# Substitutions in a nanobody directed at a PepSY domain

A threonine on a helix of the target, a PepSY domain-containing protein from Pseudomonadota, lay at the centre of the binding site. The starting nanobody (VHH) packed against it and formed a hydrogen bond to its backbone. All structures and binding effects described here were computed, not measured.

Target sequence: MKMKYTVITAAAAALIATAGLSAPALATGKMTCDAGPQASWKARAELEAALVTLGWTVKKSKVDGGCYEVYGTTPEGEQVEAYFHPVTLEKLLVSRRGKVLFRKQ

Starting nanobody: EVQLVESGGGLVQPGGSLRLSCAASGFTLSPYLVSWVRQAPGKGLEWIGRIDYDGTIRYNPSLKSLVTISRDNSKNTLYLQMNSLRAEDTATYYCARIRPEVFLMLYWGQGTTVTVSS

Backbone model:
Amino acid sequence: MKMKYTVITAAAAALIATAGLSAPALATGKMTCDAGPQASWKARAELEAALVTLGWTVKKSKVDGGCYEVYGTTPEGEQVEAYFHPVTLEKLLVSRRGKVLFRKQ
Amino acid sequence: EVQLVESGGGLVQPGGSLRLSCAASGFTLSPYLVSWVRQAPGKGLEWIGRIDYDGTIRYNPSLKSLVTISRDNSKNTLYLQMNSLRAEDTATYYCARIRPEVFLMLYWGQGTTVTVSS
Repeated sequence: MKMKYTVITAAAAALIATAGLSAPALATGKMTCDAGPQASWKARAELEAALVTLGWTVKKSKVDGGCYEVYGTTPEGEQVEAYFHPVTLEKLLVSRRGKVLFRKQ
Repeated sequence: EVQLVESGGGLVQPGGSLRLSCAASGFTLSPYLVSWVRQAPGKGLEWIGRIDYDGTIRYNPSLKSLVTISRDNSKNTLYLQMNSLRAEDTATYYCARIRPEVFLMLYWGQGTTVTVSS
């Protein structure tokens, strides 16, 4: 597959890990991803462009719990929070007002 | 090599009409999902509409009265007809092909710019 736009982000970040504790700032409680080093992640703008090409309206996106989280409207008109794997851009979880509309697996 | 090339943009006065083309090479349009998307200066991407693999055409509800999508398979070309253009329709217009199951943007073009101004 070819992409017309690629953003290369080279970042080596030293993480300070506190052993054995859940960090509330790391997770929002909805979805977490174990996606590996950020150097392997696709650009978040690439996810947004793919979603818009599929008919989504994207209001905002961010990194949350090691996933890409998107706030927006599906092609069917549902206003949702959705989680995507940052390496594969695979849709993992879609919810509206806390109700799960889609869960992968 | 798969390519999508948009053309037909330019300067048009408010109230005018314009027809954009998306010429495909390296693949046949008819079995793929292909969308028109636009980006106004300083704004995010906005979906205009698409033609699905089965030929069904779907539109962004907010733009449906202004646009018509059509396809000419003999020319492997997708069209976007725009009518009653307004200054807010000034944007770069792209066509893009994607496969939903792999959730990747396979290809999109460099775009064609439409400027709506007096």

Numbering is sequential along each chain rather than by an antibody scheme, and residues belong to the nanobody unless assigned to the target. The threonine, target T53, was surrounded by S35, A96 and I98, while framework residues V37, L45 and W47 covered target V52. Each mutant was built on and compared with the reference, the best design up to that point.

## F103→L/L106→D

F103→L/L106→D probably impaired binding, according to the prediction. F103 had rested against target L47, L51, L54 and F84, and L106 had grazed target M3. The mutant could not be placed reliably, and the two effects could not be separated. The starting design remained the reference.

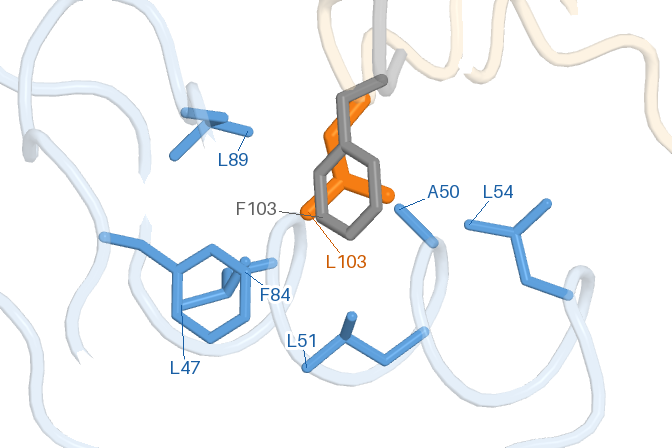
F103→L beside target L47, L51, L54 and F84, with the old side chain gray, the new one orange and target residues blue. Each close-up shows one of several predicted models, with close polar atoms joined by dashes; the text goes by what most predictions agree on, which may be fewer bonds.

## P31→D

For P31→D, the computed call was improved binding, and this mutant became the reference. Neither residue at this CDR1 position touched the target consistently, so direct contacts did not explain the gain. The pose shifted, leaving F103 without a steady partner and L106 against the target helix.

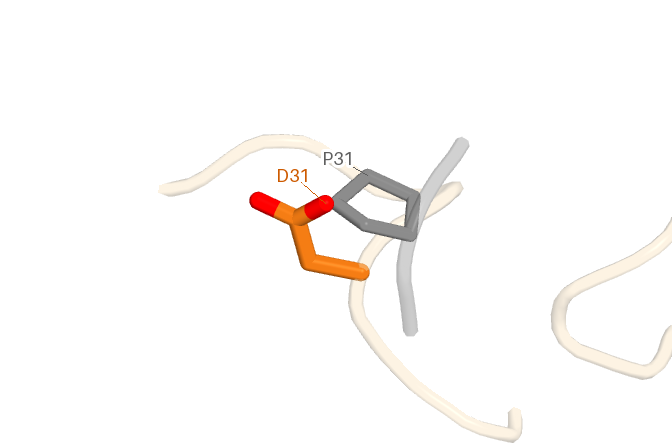
P31→D, with no target residue near enough to draw.

## A96→Q/L104→M

A96→Q/L104→M was expected to weaken binding greatly and was discarded. A96 had sat against target T53 and L104 against target L89, but the mutant had no dependable pose. Glutamine may have been too large for the space beside the threonine, although neither substitution was tested alone.

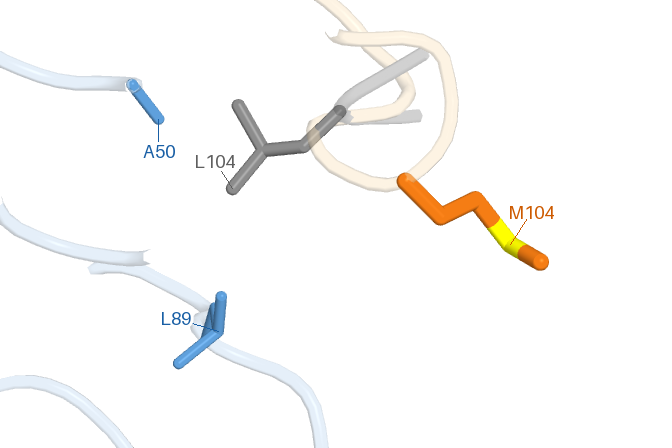
L104→M laid onto the earlier pose, near target A50 and L89.

## L104→A

Modelled against the target, L104→A showed essentially no change in affinity and was not retained. Alanine gave up the contact with target L89, while a shift in pose brought F103 onto target L47, A50 and L51, perhaps compensating.

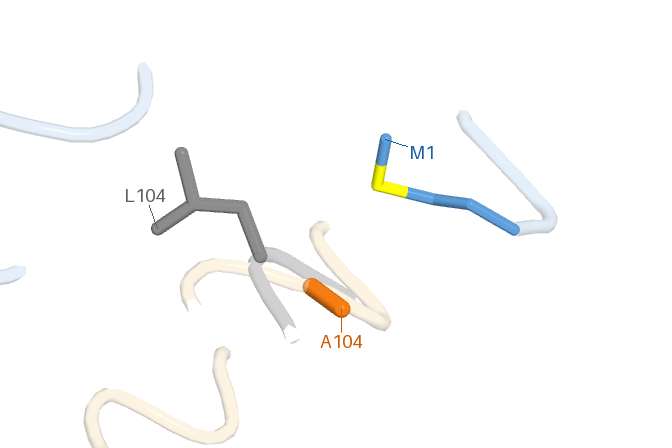
L104→A near target M1, with the old binder laid onto the new pose.

## L106→F

The call for L106→F was that predicted binding went down. Phenylalanine kept leucine's contacts with target A49, A50 and T53 and also reached target E46. The nanobody moved, engaging F103 but separating L104 from target L89. The ring may have fitted the helix less comfortably than leucine, which was kept.

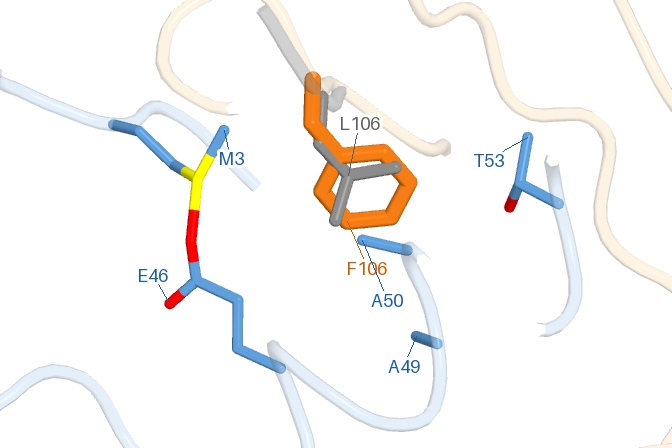
L106→F near target E46, A49, A50 and T53, with the old binder laid onto the new pose.

## F103→L

When F103→L was introduced alone, predicted binding improved, and it was carried forward. Whereas phenylalanine had lacked a steady partner, leucine settled against target A50, L54 and F84 in an altered pose, and L104 gained target K42 and T88. A smaller aliphatic side chain apparently suited this hydrophobic patch. The result cast suspicion on L106→D in the first mutant, although that background lacked P31→D.

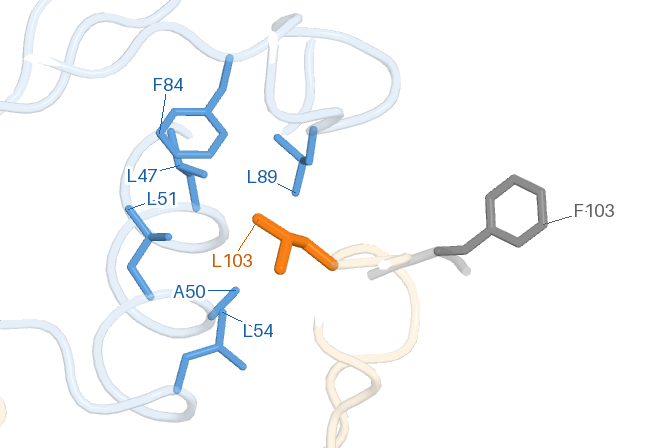
F103→L near target A50, L54 and F84, with the old binder laid onto the new pose.

## L103→W

L103→W probably impaired binding in the model, so leucine stayed. Tryptophan left the patch formed by target A50, L54 and F84 and only brushed target T88 and E90, suggesting that it was too bulky. The shifted pose added a salt bridge from R58 to target E76 and a hydrogen bond from W108 to target T53, without making up the loss.

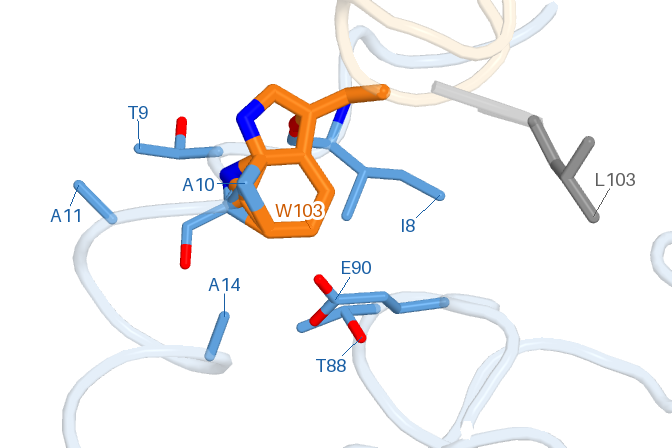
L103→W near target T88 and E90, with the old binder laid onto the new pose.

## I98→N

For I98→N, the computed call was much weaker binding than the reference. Isoleucine had spanned target A50, T53 and L54. Asparagine still touched target L54 and hydrogen-bonded to the threonine, but lost target A50 as the pose moved. A polar bond seemed a poor exchange for hydrophobic coverage, and isoleucine was retained.

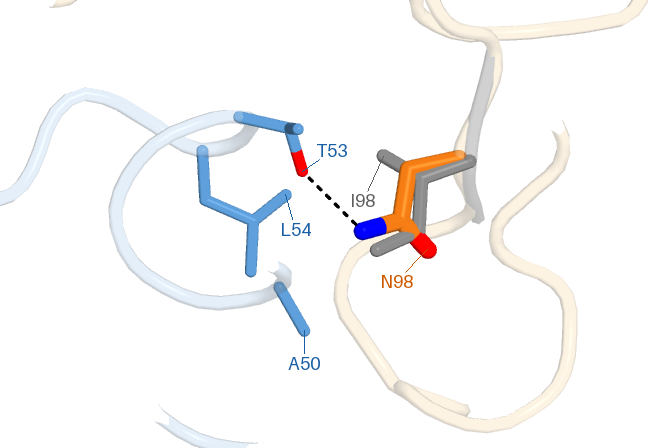
I98→N near target A50, T53 and L54, with the old binder laid onto the new pose.

## R97→Q/P100→D

R97→Q/P100→D was expected to weaken binding sharply and was dropped. Position 97 only skimmed target T53 in either form, whereas aspartate lost proline's contact with target L54. In the new pose, L103 also left target A50 and F84. Removing the rigid proline may have disturbed CDR3, but a contribution from R97→Q could not be excluded.

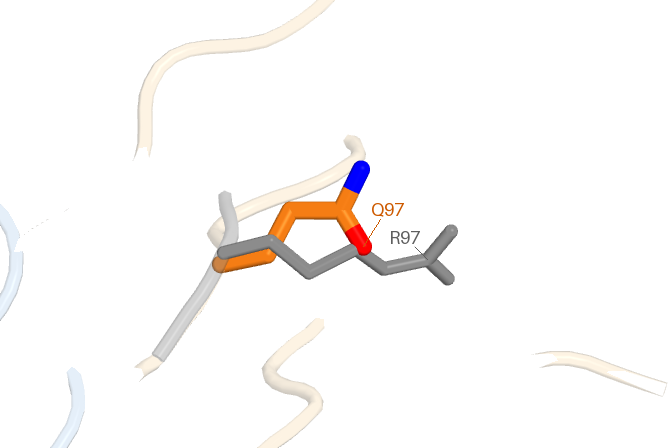
R97→Q, with the old binder laid onto the new pose and no target residue in range.

## E101→D/L104→A

Mutant E101→D/L104→A showed a loss in modelled affinity and was set aside. Neither acidic residue at 101 engaged the target steadily. Alanine at 104 kept target K42 but lost target T88 and L89, and a change of pose took P100 off target L54. This mutant alone could not show which substitution mattered.

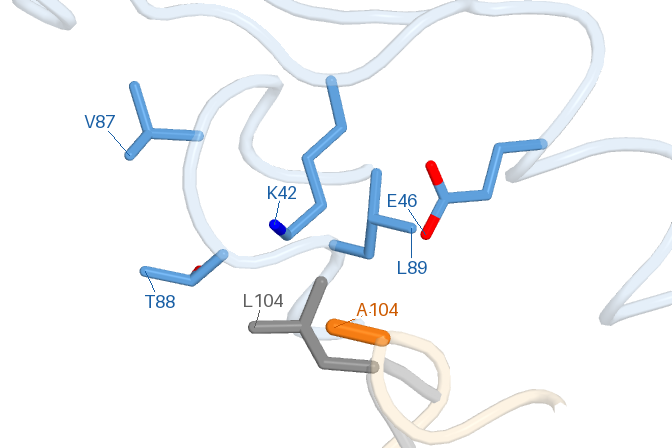
L104→A beside target K42, T88 and L89.

## R50→I

The prediction for R50→I was roughly flat, and arginine was kept. Its hydrogen bond to the backbone of target L54 gave way to glancing contacts with target T53 and L54, and P100 slipped off target L54 as the pose shifted. Both interactions appeared dispensable in this setting.

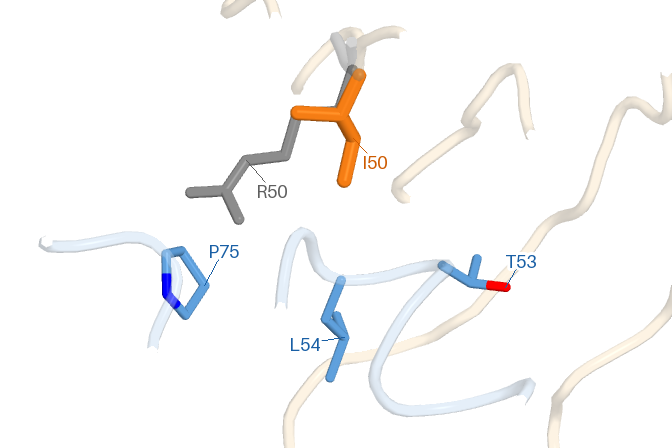
R50→I beside target T53, L54 and P75.

## L104→I

When L104→I was introduced, predicted binding held steady, leaving the reference unchanged. Isoleucine lay against target K42, T88 and L89 just as leucine had, consistent with their similar size and hydrophobicity. An added contact between L103 and target L89 brought no evident benefit.

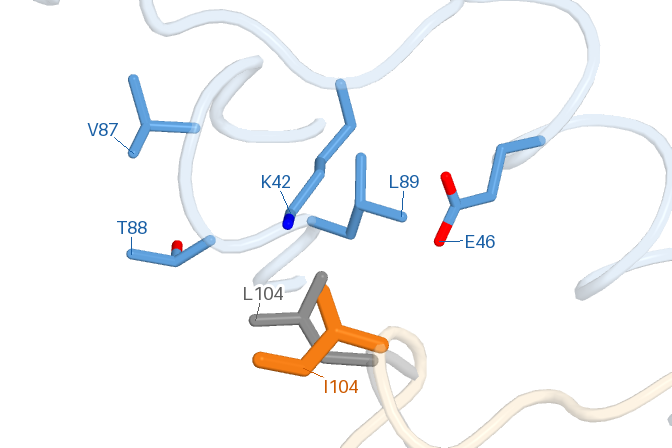
L104→I beside target K42, T88 and L89.

## L104→A in the L103 background

L104→A probably made no difference to modelled binding and was not adopted. Alanine retained only target K42, so the contacts with target T88 and L89 seemed to contribute little. By inference, the loss with E101→D/L104→A arose from E101→D or from the combination.

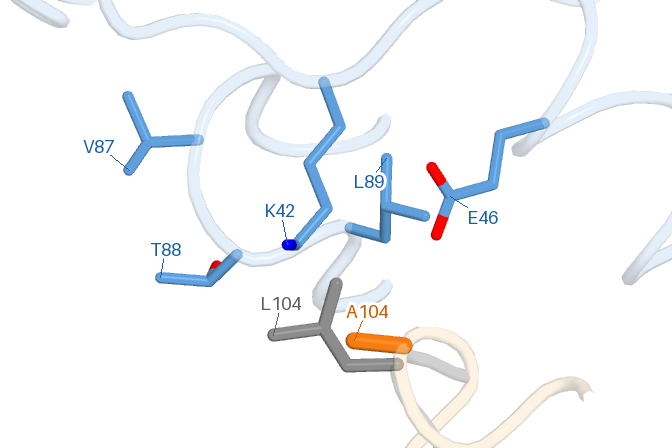
L104→A near target K42, E46, T88 and L89.

## A96→V

For A96→V, the computed call was weakened binding, and alanine stayed. Valine still met target T53, but the pose changed: V37, W47 and W108 moved onto the threonine, while S35 no longer packed against it. V37 also lost target V52, and I98 lost target A50. Even modest added bulk seemed to crowd the centre of the site, in keeping with the glutamine-containing mutant.

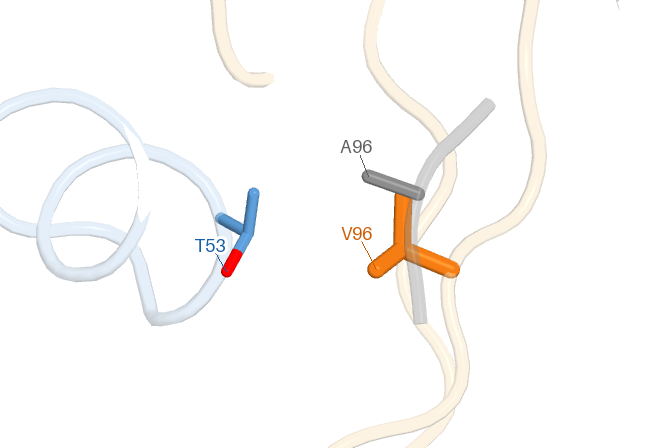
A96→V beside target T53.

## V34→A/V102→D

V34→A/V102→D was expected to strengthen binding and became the reference. Neither position had a lasting target contact before or after. Elsewhere, R58 formed a salt bridge with target E76, L103 reached target L89, and W108 hydrogen-bonded to target T53. The benefit was presumably indirect and could not be assigned to either substitution.

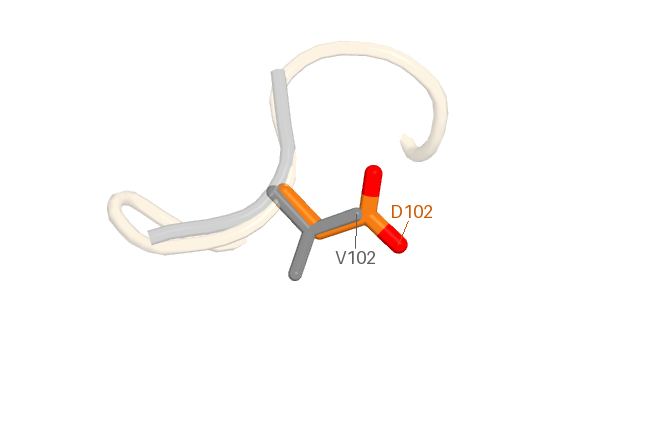
V102→D, with no target residue close enough to show.

## L106→D/Y107→V

Mutant L106→D/Y107→V showed a large loss in predicted affinity and was rejected. L106 had covered target A49, A50 and T53, whereas Y107 had no regular partner. As with the earlier mutant carrying D106, no reliable pose emerged. A charge against this largely nonpolar surface was a plausible cause, though it was never tested alone.

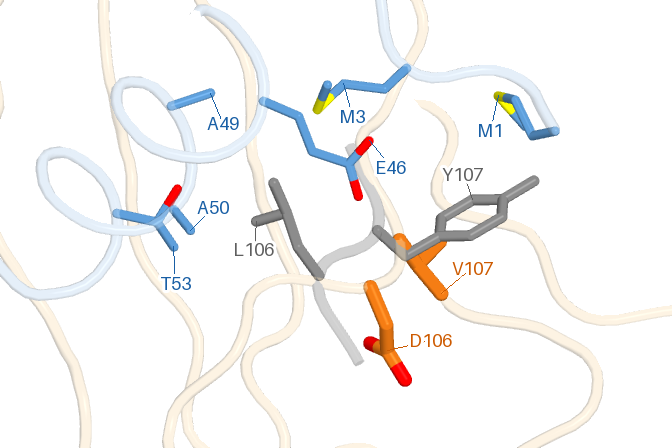
L106→D/Y107→V laid onto the earlier pose, near target E46, A49, A50 and T53.

## L104→N/L106→H

Predicted binding was down for L104→N/L106→H, and both leucines were kept. Asparagine exchanged leucine's packing for hydrogen bonds to target K42 and the backbone of target T88. Histidine hydrogen-bonded to target E46 and kept target A50, but lost target A49 and T53. Given the earlier tolerance at 104, lost packing at 106 was the likelier, though unproven, explanation.

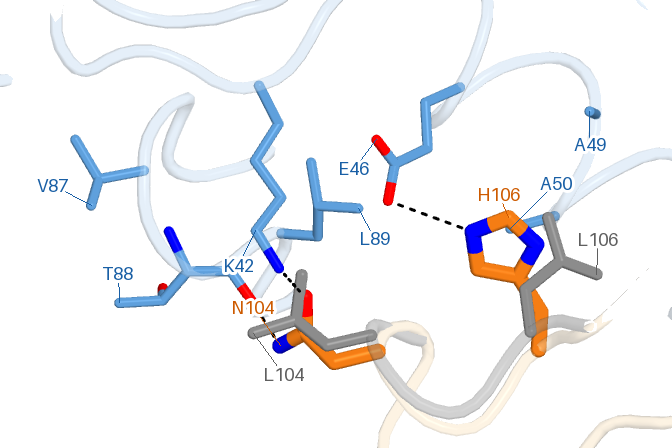
L104→N/L106→H beside target K42, E46, A50 and T88.

## R58→S

When R58→S was introduced, computed binding stayed about level, and the reference stood. Serine lost both the salt bridge with target E76 and a hydrogen bond to the backbone of target P75. These loop contacts may have been worth little because water competes for exposed polar groups.

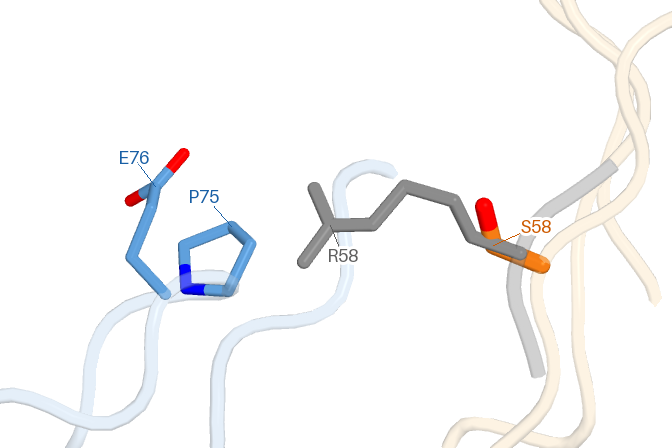
R58→S beside target P75 and E76.

## M105→S

M105→S probably improved binding, as modelled, and was carried forward. Neither methionine nor serine made a persistent target contact, so the interface offered no direct explanation. A small polar residue may simply have suited this part of CDR3.

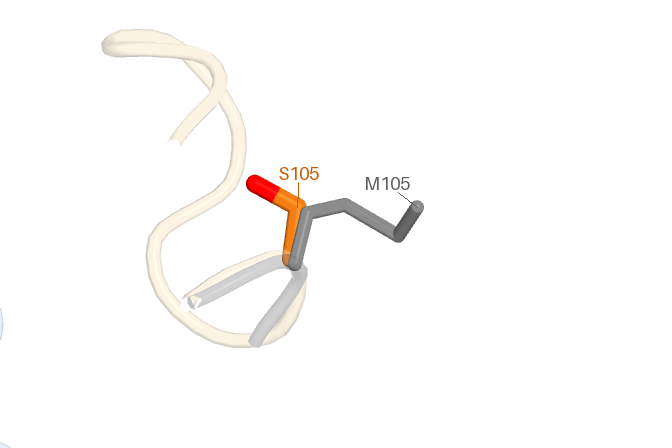
M105→S, with no target residue within drawing distance.

## P31→D/V34→A/V102→D/F103→L/M105→S

The best design combined these five substitutions. It was predicted to bind far better than the starting nanobody, with a confidently modelled interface. Of the substituted residues, only L103 touched the target steadily.

Final nanobody: EVQLVESGGGLVQPGGSLRLSCAASGFTLSDYLASWVRQAPGKGLEWIGRIDYDGTIRYNPSLKSLVTISRDNSKNTLYLQMNSLRAEDTATYYCARIRPEDLLSLYWGQGTTVTVSS

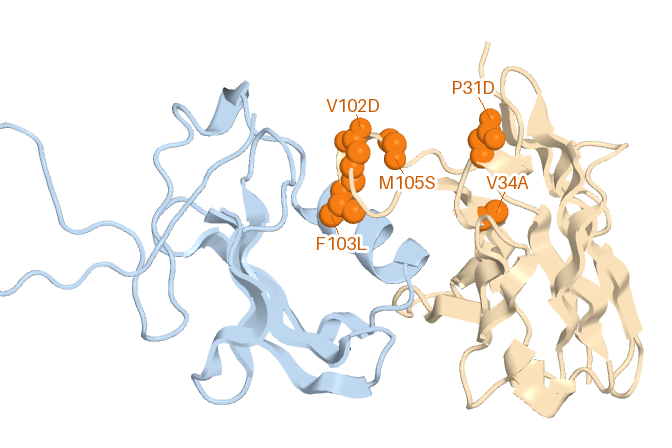
The final complex, with the target pale blue, the binder pale orange and the side chains that differ from the start as orange spheres.

The predictions favored a close hydrophobic fit over the target helix from A49 to L54. This meant a small alanine at 96 against target T53, isoleucine at 98 and leucine at 106 along the helix, and leucine at 103 reaching target F84. V37, L45 and W47 around target V52, together with S35 and W108 at the threonine, supported the interface but were never varied. Proline at 100 seemed worth keeping, although it was replaced only as part of a pair.

Positions 50, 58 and 104 tolerated the single substitutions tried, and the favored residues at 31, 34, 102 and 105, which lacked steady target contacts, were small or polar. The predictions argued against added bulk at 96, aromatic rings at 103 or 106, and polar or charged residues at 98 and probably 106, even where these offered a new hydrogen bond.